Side chains at the interface of a nanobody and a DUF2922 protein

The target was a DUF2922 domain-containing protein from Bacilli, possibly a single domain of it: MTSVLEMKFEAANGKILTLSLNDPKPNLTSTDVSNAMQMIINQDVFHLDGAPLAGVKQARLIDKTITDIL

The starting binder was this nanobody: QVQLQESGGGLVQAGGSLRLSCAASGRTDSVYFMGWFRQAPGKEREFVATIRMSNGNTYYTDSVKGRFTISRDNAKNTVYLQMNSLKPDDTAVYYCAAIRLLTLFTPPDEKLYYWGQGTQVTVSS

The predicted pose of the binder on its target:
């Protein structure tokens, strides 16, 4: 089983940035993820067409199970 | 919860200048960015400039860099857009926007943006 933490941000211009983290640490809480996303916004390192990240839009943990049938 | 009132629009010749003002009132302590968008007839509203209220950092779309300057007063309830070297392509309705901080715990019916009514800027050739 593999897991991906998908984090969606809204930039100040309304555009969406999606960042994904493979195999995040176990036992992440909603508070942990929210704080990390806020820190990413505060670090001001991602811009879309000149606009900074302005808000947390969505975060989800995606679990993938791959079963080889052949 | 946040009310915005723009002023300063008008008609100006190409190469001229205008200064827009936006006064914010109401629940201004939750405003994370204040900024300006514009919408020309038949086009989608586009981002122009914003200022991060916590530290005063400014951000611009590429087409206005070097010509427009966003700023705020010391009370942080009013933002300005100084528009220099205006071009006919800058003609639009300019909207002030207040951008709130949303977190994963913010109720889903809370809005990210609060908008003013807009002020017309017309740049003649």
């Amino acid at each position: 089983m593999t897991s991906v933490l998908e984090m969606k941000f809204e930039a100040a211009n309304g555009k969406i940035l999606t960042l994904s983290l493979n195999d995040p640490k176990p036992n992440l809480t909603s508070t942990d993820v929210s704080n990390a996303m806020q820190m990413i916004i505060n670090q001001d390192v991602f811009h879309l067409d000149g606009a900074p990240l302005a808000g947390v839009k969505q975060a989800r943990l995606i679990d993938k199970t791959i079963t080889d049938i052949l | 919860q946040v009310q915005l009132q723009e002023s300063g629009g008008g008609l100006v010749q190409a190469g001229g200048s205008l200064r827009l003002s936006c006064a914010a009132s109401g629940r201004t302590d939750s405003v994370y960015f204040m900024g300006w968008f514009r919408q020309a007839p038949g086009k989608e509203r586009e981002f122009v400039a914003t200022i991060r209220m916590s530290n005063g950092n400014t951000y611009y779309t590429d087409s206005v860099k070097g010509r427009f300057t966003i700023s705020r007063d010391n009370a942080k309830n009013t933002v300005y857009l100084q528009m220099n070297s205006l071009k006919p392509d800058d003609t639009a309705v300019y909207y002030c926007a207040a951008i709130r901080l949303l977190t994963l715990f913010t109720p889903p019916d809370e809005k990210l943006y609060y908008w003013g009514q807009g002020t017309q800027v017309t740049v003649s050739s």

Residues are numbered sequentially along each chain, not by an antibody scheme. Every structure and binding change here was computed, not measured.

The binder started with CDR1 against a target helix at Gln38, Ile41 and Asn42, and CDR2 on the target loop running from Asp44 to Pro52. CDR3 paired its backbone with the target strand at Val56, reached the helix at Ser34, and also met target residues Glu10 to Gly14. Each step modified the best design so far, and all replacements were in the binder.

1. In the model, p.Phe33Leu + p.Phe105Asn rendered the binder about as sticky toward the target as before. In CDR1, leucine covered target Pro52 and Ala54 as phenylalanine had. In CDR3, Asn105 gave up the ring's packing on target Ser30, Thr31 and Ser34, while the binder's Arg52 traded a salt bridge to target Asp44 for hydrogen bonds to Asn42. The starting design was retained.

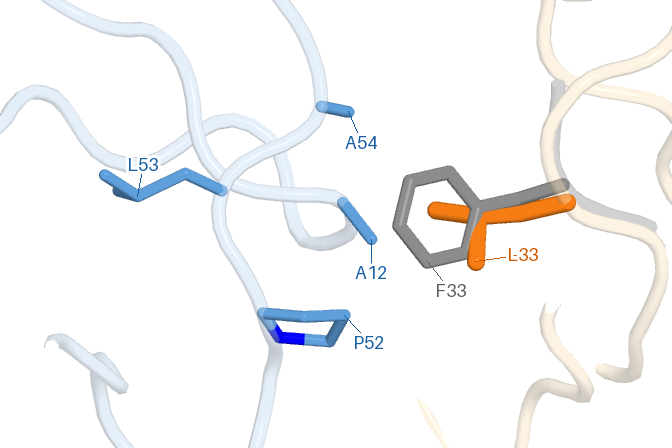
The p.Phe33Leu site near target Pro52 and Ala54, with the old side chain gray, the new one orange and target residues blue. Each close-up shows one of several predicted models, with close polar atoms joined by dashes; the text follows the consensus of the predictions, so the two can differ.

2. When p.Tyr32Phe + p.Leu104Phe + p.Leu112Lys was introduced, the predicted verdict for binding was improvement. Without its hydroxyl, Phe32 lost hydrogen bonds to target Gln38 and Asn42, but packed on the nonpolar Ile41 and Ala54. Phe104 only grazed the target where leucine had packed. Lys112 added a salt bridge to target Glu10, which leucine had merely rested against. Charge pairing may have helped, but no replacement was isolated. All three were carried forward.

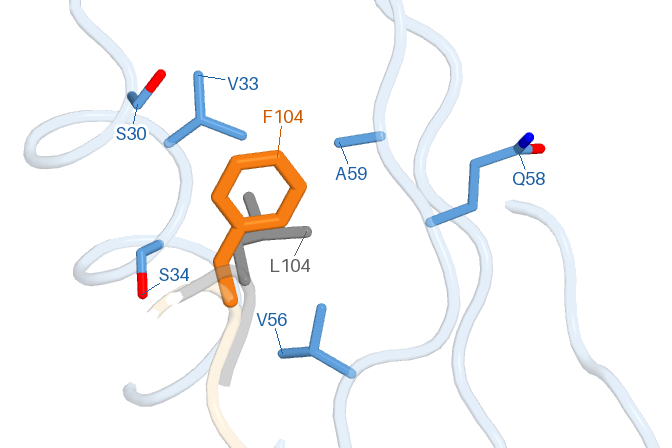
The p.Leu104Phe site near target Ser34, Val56, Gln58 and Ala59.

3. What p.Phe33Lys + p.Leu101Thr did, basically, was reduce predicted binding sharply. The binder could no longer be placed reliably. Phe33 had lain on target Pro52 and Ala54, and Leu101 on Gln38. A charge against that nonpolar patch, or a shorter, more polar residue at 101, could have been responsible. Both were discarded.

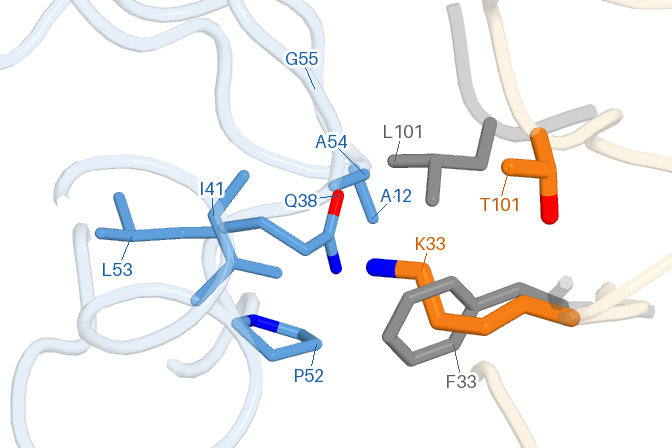
The p.Phe33Lys + p.Leu101Thr variant laid onto the earlier pose, near target Gln38, Ile41, Pro52 and Ala54.

4. Tried on the design from step 2, p.Phe33Leu + p.Phe105Asn rendered the binder stickier in the prediction, and the pair was kept. Leu33 held target Pro52 but released Ala54, while the binder's Leu101 moved from target Gln38 to Ile41 and Ala54, better partners for a hydrocarbon side chain. Asn105 made no lasting contact, but Phe105 had by now packed only on Thr31. Comparison with step 1 suggested that a replacement's value depends on its surroundings.

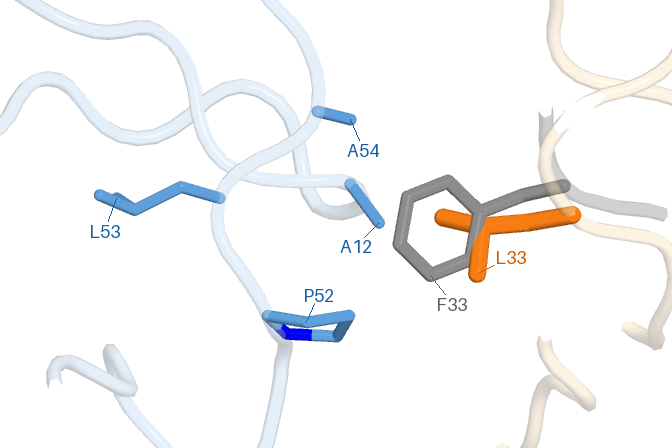
The p.Phe33Leu site near target Ala12, Pro52, Leu53 and Ala54.

5. With p.Phe32Asn, the computed verdict was severe impairment. The ring had covered target Ile41 and Ala54, and the variant had no dependable binding position. This lone replacement suggested that a small polar amide could not substitute for a broad nonpolar surface there. Phe32 stayed.

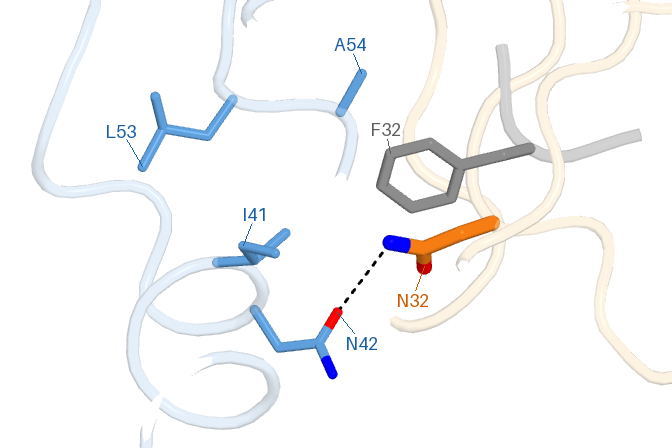
The p.Phe32Asn site near target Ile41, Asn42 and Ala54.

6. What p.Tyr59Val + p.Thr103Lys did was greatly weaken expected binding, leaving the complex's arrangement uncertain. Tyr59 in CDR2 had hydrogen-bonded to target Asp44 and packed on Asp44, His47 and Pro52; valine has neither that hydroxyl nor that reach. Thr103 had only brushed target Gln38 and Val56. Losing the tyrosine seemed the likelier cause, though the lysine could not be cleared. Neither was kept.

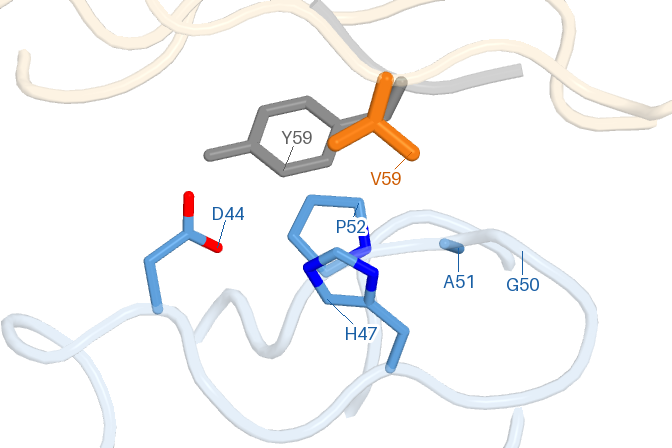
The p.Tyr59Val site near target Asp44, His47 and Pro52.

7. The set p.Phe32Asn + p.Asp109Asn + p.Lys112Leu rendered the modelled binder far less sticky, with no trustworthy placement, and was dropped. Leucine could not supply Lys112's salt bridge to target Glu10, while Asp109 had had no regular partner on the target. Since Asn32 alone had been so damaging, little could be learned about the other two.

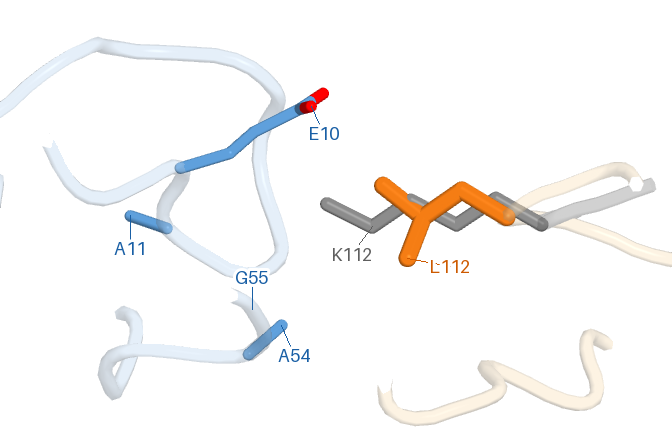
The p.Lys112Leu site near target Glu10 and Ala54.

8. When p.Thr50Asn + p.Thr103Gly was introduced, the predicted verdict was heavy impairment. Old and new residues alike touched the target only lightly, near Pro52 and Gln38 respectively. However, the binder's Leu102 lost its backbone hydrogen bond to target Val56, Leu101 left Ala54, and Phe104 left Met37. Flexible glycine may have loosened this stretch of CDR3, although Asn50 could also have contributed. Both threonines stayed.

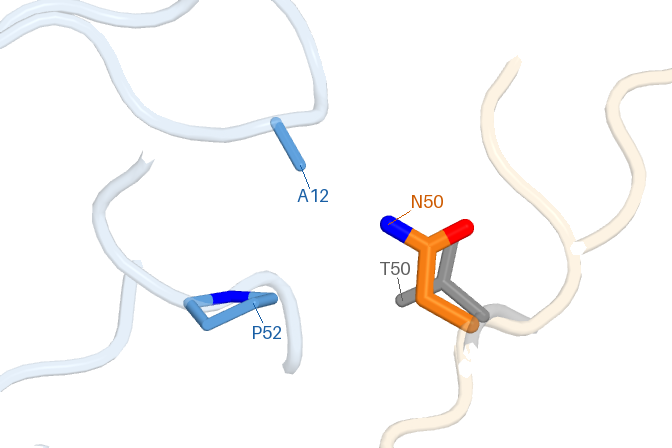
The p.Thr50Asn site near target Ala12 and Pro52.

9. What p.Leu102Val did, basically, was boost predicted binding, and it was carried forward. Leucine's backbone had hydrogen-bonded to target Val56; valine's bonded to both Ala54 and Val56. Beta-branched residues favor an extended backbone, so valine plausibly improved pairing with the target strand. The binder's Lys112 stopped packing on target Glu10 but kept the salt bridge.

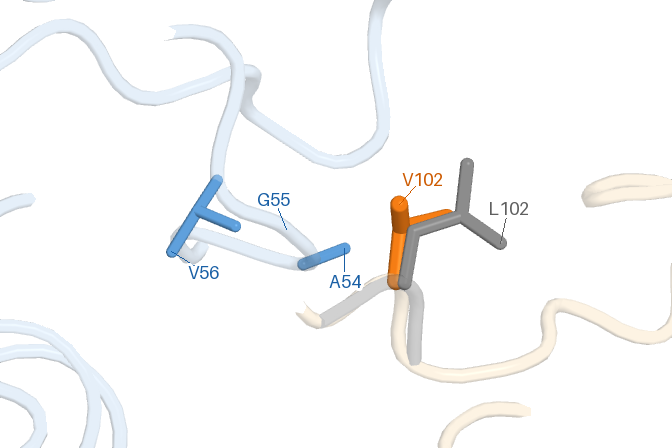
The p.Leu102Val site beside target Ala54, Gly55 and Val56.

10. In the model, p.Leu33Tyr rendered the binder neither appreciably more nor less sticky. Leucine had packed only on target Pro52, whereas tyrosine also reached Ala12, Leu53 and Ala54 and hydrogen-bonded to the Leu53 backbone. Meanwhile the binder's Phe32 lost target Ala54 and its Phe47 lost Gly50, perhaps offsetting those gains. Leu33 was retained.

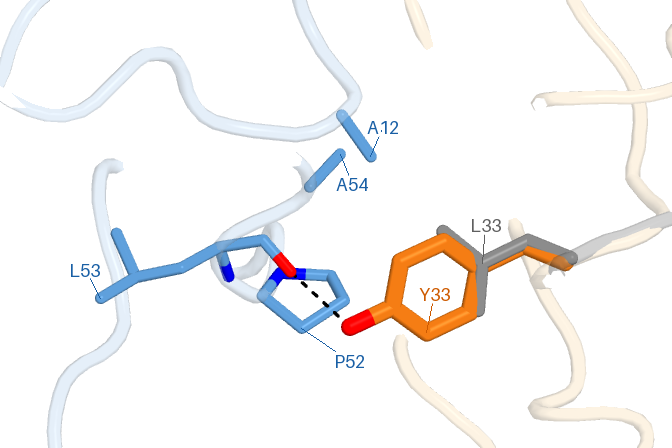
The p.Leu33Tyr site near target Ala12, Pro52, Leu53 and Ala54.

11. With p.Phe32Gly + p.Tyr113Glu, the computed verdict was strong impairment. Glycine abandoned the ring's packing on target Ile41 and Ala54. Tyr113 had hydrogen-bonded to the backbone of target Ala12, whereas glutamate put a negative charge near Glu10. The binder's Tyr59 also lost its hydrogen bond to target Asp44. Lost packing and repulsion were both plausible causes, and the pair was rejected.

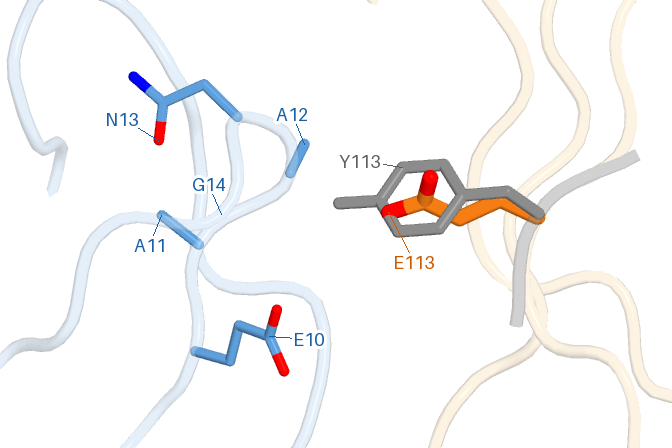
The p.Tyr113Glu site near target Glu10, Ala12 and Gly14.

12. What p.Arg100Pro + p.Phe104Leu + p.Lys112Leu did was cut predicted binding steeply, and no reliable complex emerged. Phe104 had by now settled on target Ser34, Met37, Val56 and Gln58, and Lys112 had paired with Glu10. Arg100 had scarcely touched target Ala54, but proline restricts the backbone and might have distorted CDR3. The effects could not be separated, and none of the three was kept.

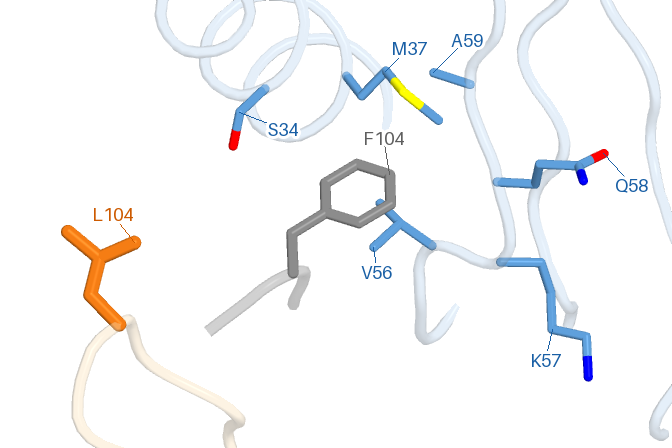
The p.Phe104Leu site laid onto the earlier pose, near target Ser34, Met37, Val56 and Gln58.

13. The pair p.Leu101Val + p.Phe104Tyr rendered the binder much less sticky in the prediction and was discarded. Val101 packed on target Gln38 instead of Ile41 and Ala54. Tyr104 left the phenylalanine's site for target Thr31, and the binder's Val102 lost its backbone bond to target Ala54. Valine may have been too short, or the hydroxyl unwelcome beside target Met37 and Val56.

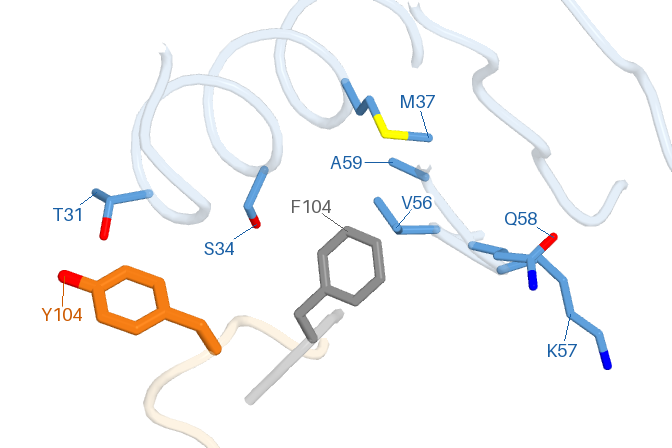
The p.Phe104Tyr site near target Thr31, Ser34, Met37 and Val56.

14. When p.Val102Leu + p.Phe104Leu was introduced, the expected verdict was a large impairment. Leu102 kept the backbone bond to target Val56 but lost the one to Ala54, reversing step 9. Leu104 held target Val56 and Gln58 but missed Ser34 and Met37, suggesting that the larger ring was better at spanning strand and helix. Neither reversion was kept.

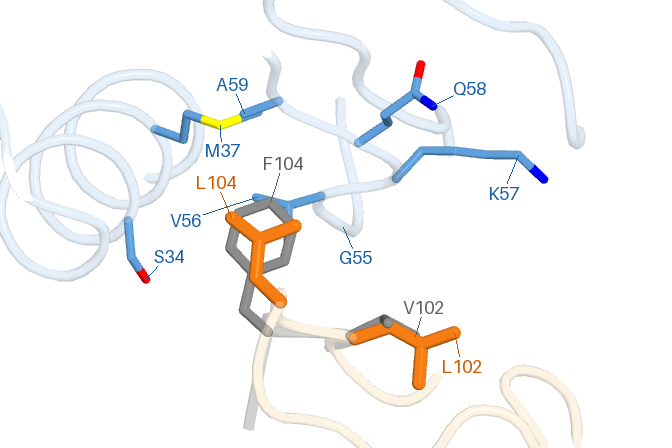
The p.Val102Leu + p.Phe104Leu sites near target Ser34, Met37, Val56 and Gln58.

15. What p.Thr50Ser + p.Phe104Val + p.Tyr113Gly did, basically, was reduce modelled binding substantially. Ser50 brushed target Pro52 as threonine had. Val104 only skimmed target Ser34 and Val56, Gly113 lost the hydrogen bond to Ala12, and the binder's Lys112 lost its salt bridge to target Glu10. Removing two aromatic side chains probably mattered most. The set was dropped.

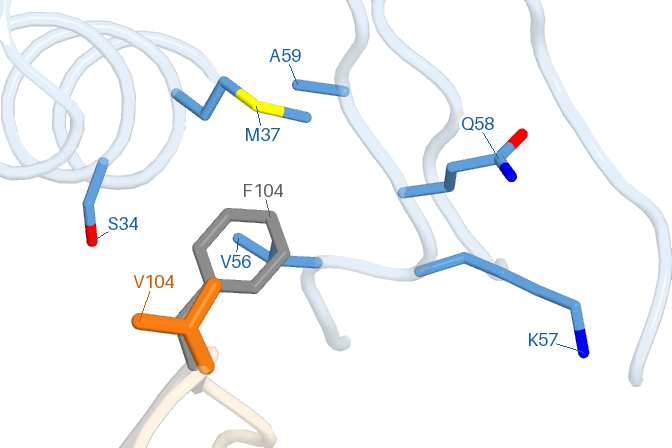
The p.Phe104Val site near target Ser34, Met37, Val56 and Gln58.

16. In the model, p.Phe32Ser + p.Val102Leu + p.Phe104Leu rendered the binder far less sticky. The two leucines repeated the losses of step 14. Ser32 barely reached target Ala54 and missed Ile41, and the binder's Leu101 lost both as well, hinting that the ring had supported it. The binder's Arg52 regained its salt bridge to target Asp44, but the design was not kept.

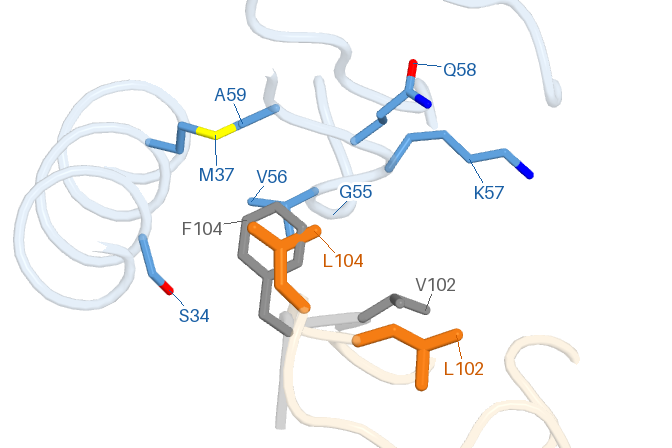
The p.Val102Leu + p.Phe104Leu sites of this variant, near target Ser34, Met37, Val56 and Gln58.

The best design overall came from step 9 and carried p.Tyr32Phe + p.Phe33Leu + p.Leu102Val + p.Leu104Phe + p.Phe105Asn + p.Leu112Lys. It was predicted to bind far better than the starting design, with a confidently modelled interface.

Its sequence was: QVQLQESGGGLVQAGGSLRLSCAASGRTDSVFLMGWFRQAPGKEREFVATIRMSNGNTYYTDSVKGRFTISRDNAKNTVYLQMNSLKPDDTAVYYCAAIRLVTFNTPPDEKKYYWGQGTQVTVSS

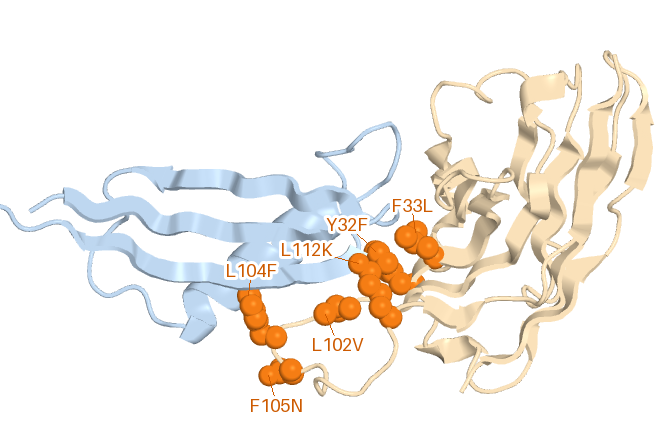
The whole final complex, with the target pale blue, the binder pale orange and side chains that differ from the start as orange spheres.

Against this target, the predictions favored a nonpolar center: the binder's Phe32 and Leu101 on target Ile41 and Ala54, Phe104 spanning target Met37 and Val56, and Val102 pairing its backbone with the target strand. Binder position 33 accepted leucine or an aromatic ring over target Pro52. Around that center, the favored design placed Lys112 against target Glu10, Tyr59 against Asp44, Tyr113 and Arg52 at the backbones of Ala12 and Asn42 respectively, and framework Phe47 on Asn13, Gly50 and Ala51. Only the preferences for Phe32 over asparagine and Val102 over leucine, and the tolerance of Tyr33, were tested singly.

The clearest thing to avoid was a small or polar side chain at binder position 32. Less certainly, the predictions also disfavored shrinking 59, 101, 104 or 113, adding a hydroxyl at 104, placing lysine at 33 or an acid near target Glu10, and putting proline or glycine in the CDR3 stretch beside the target strand.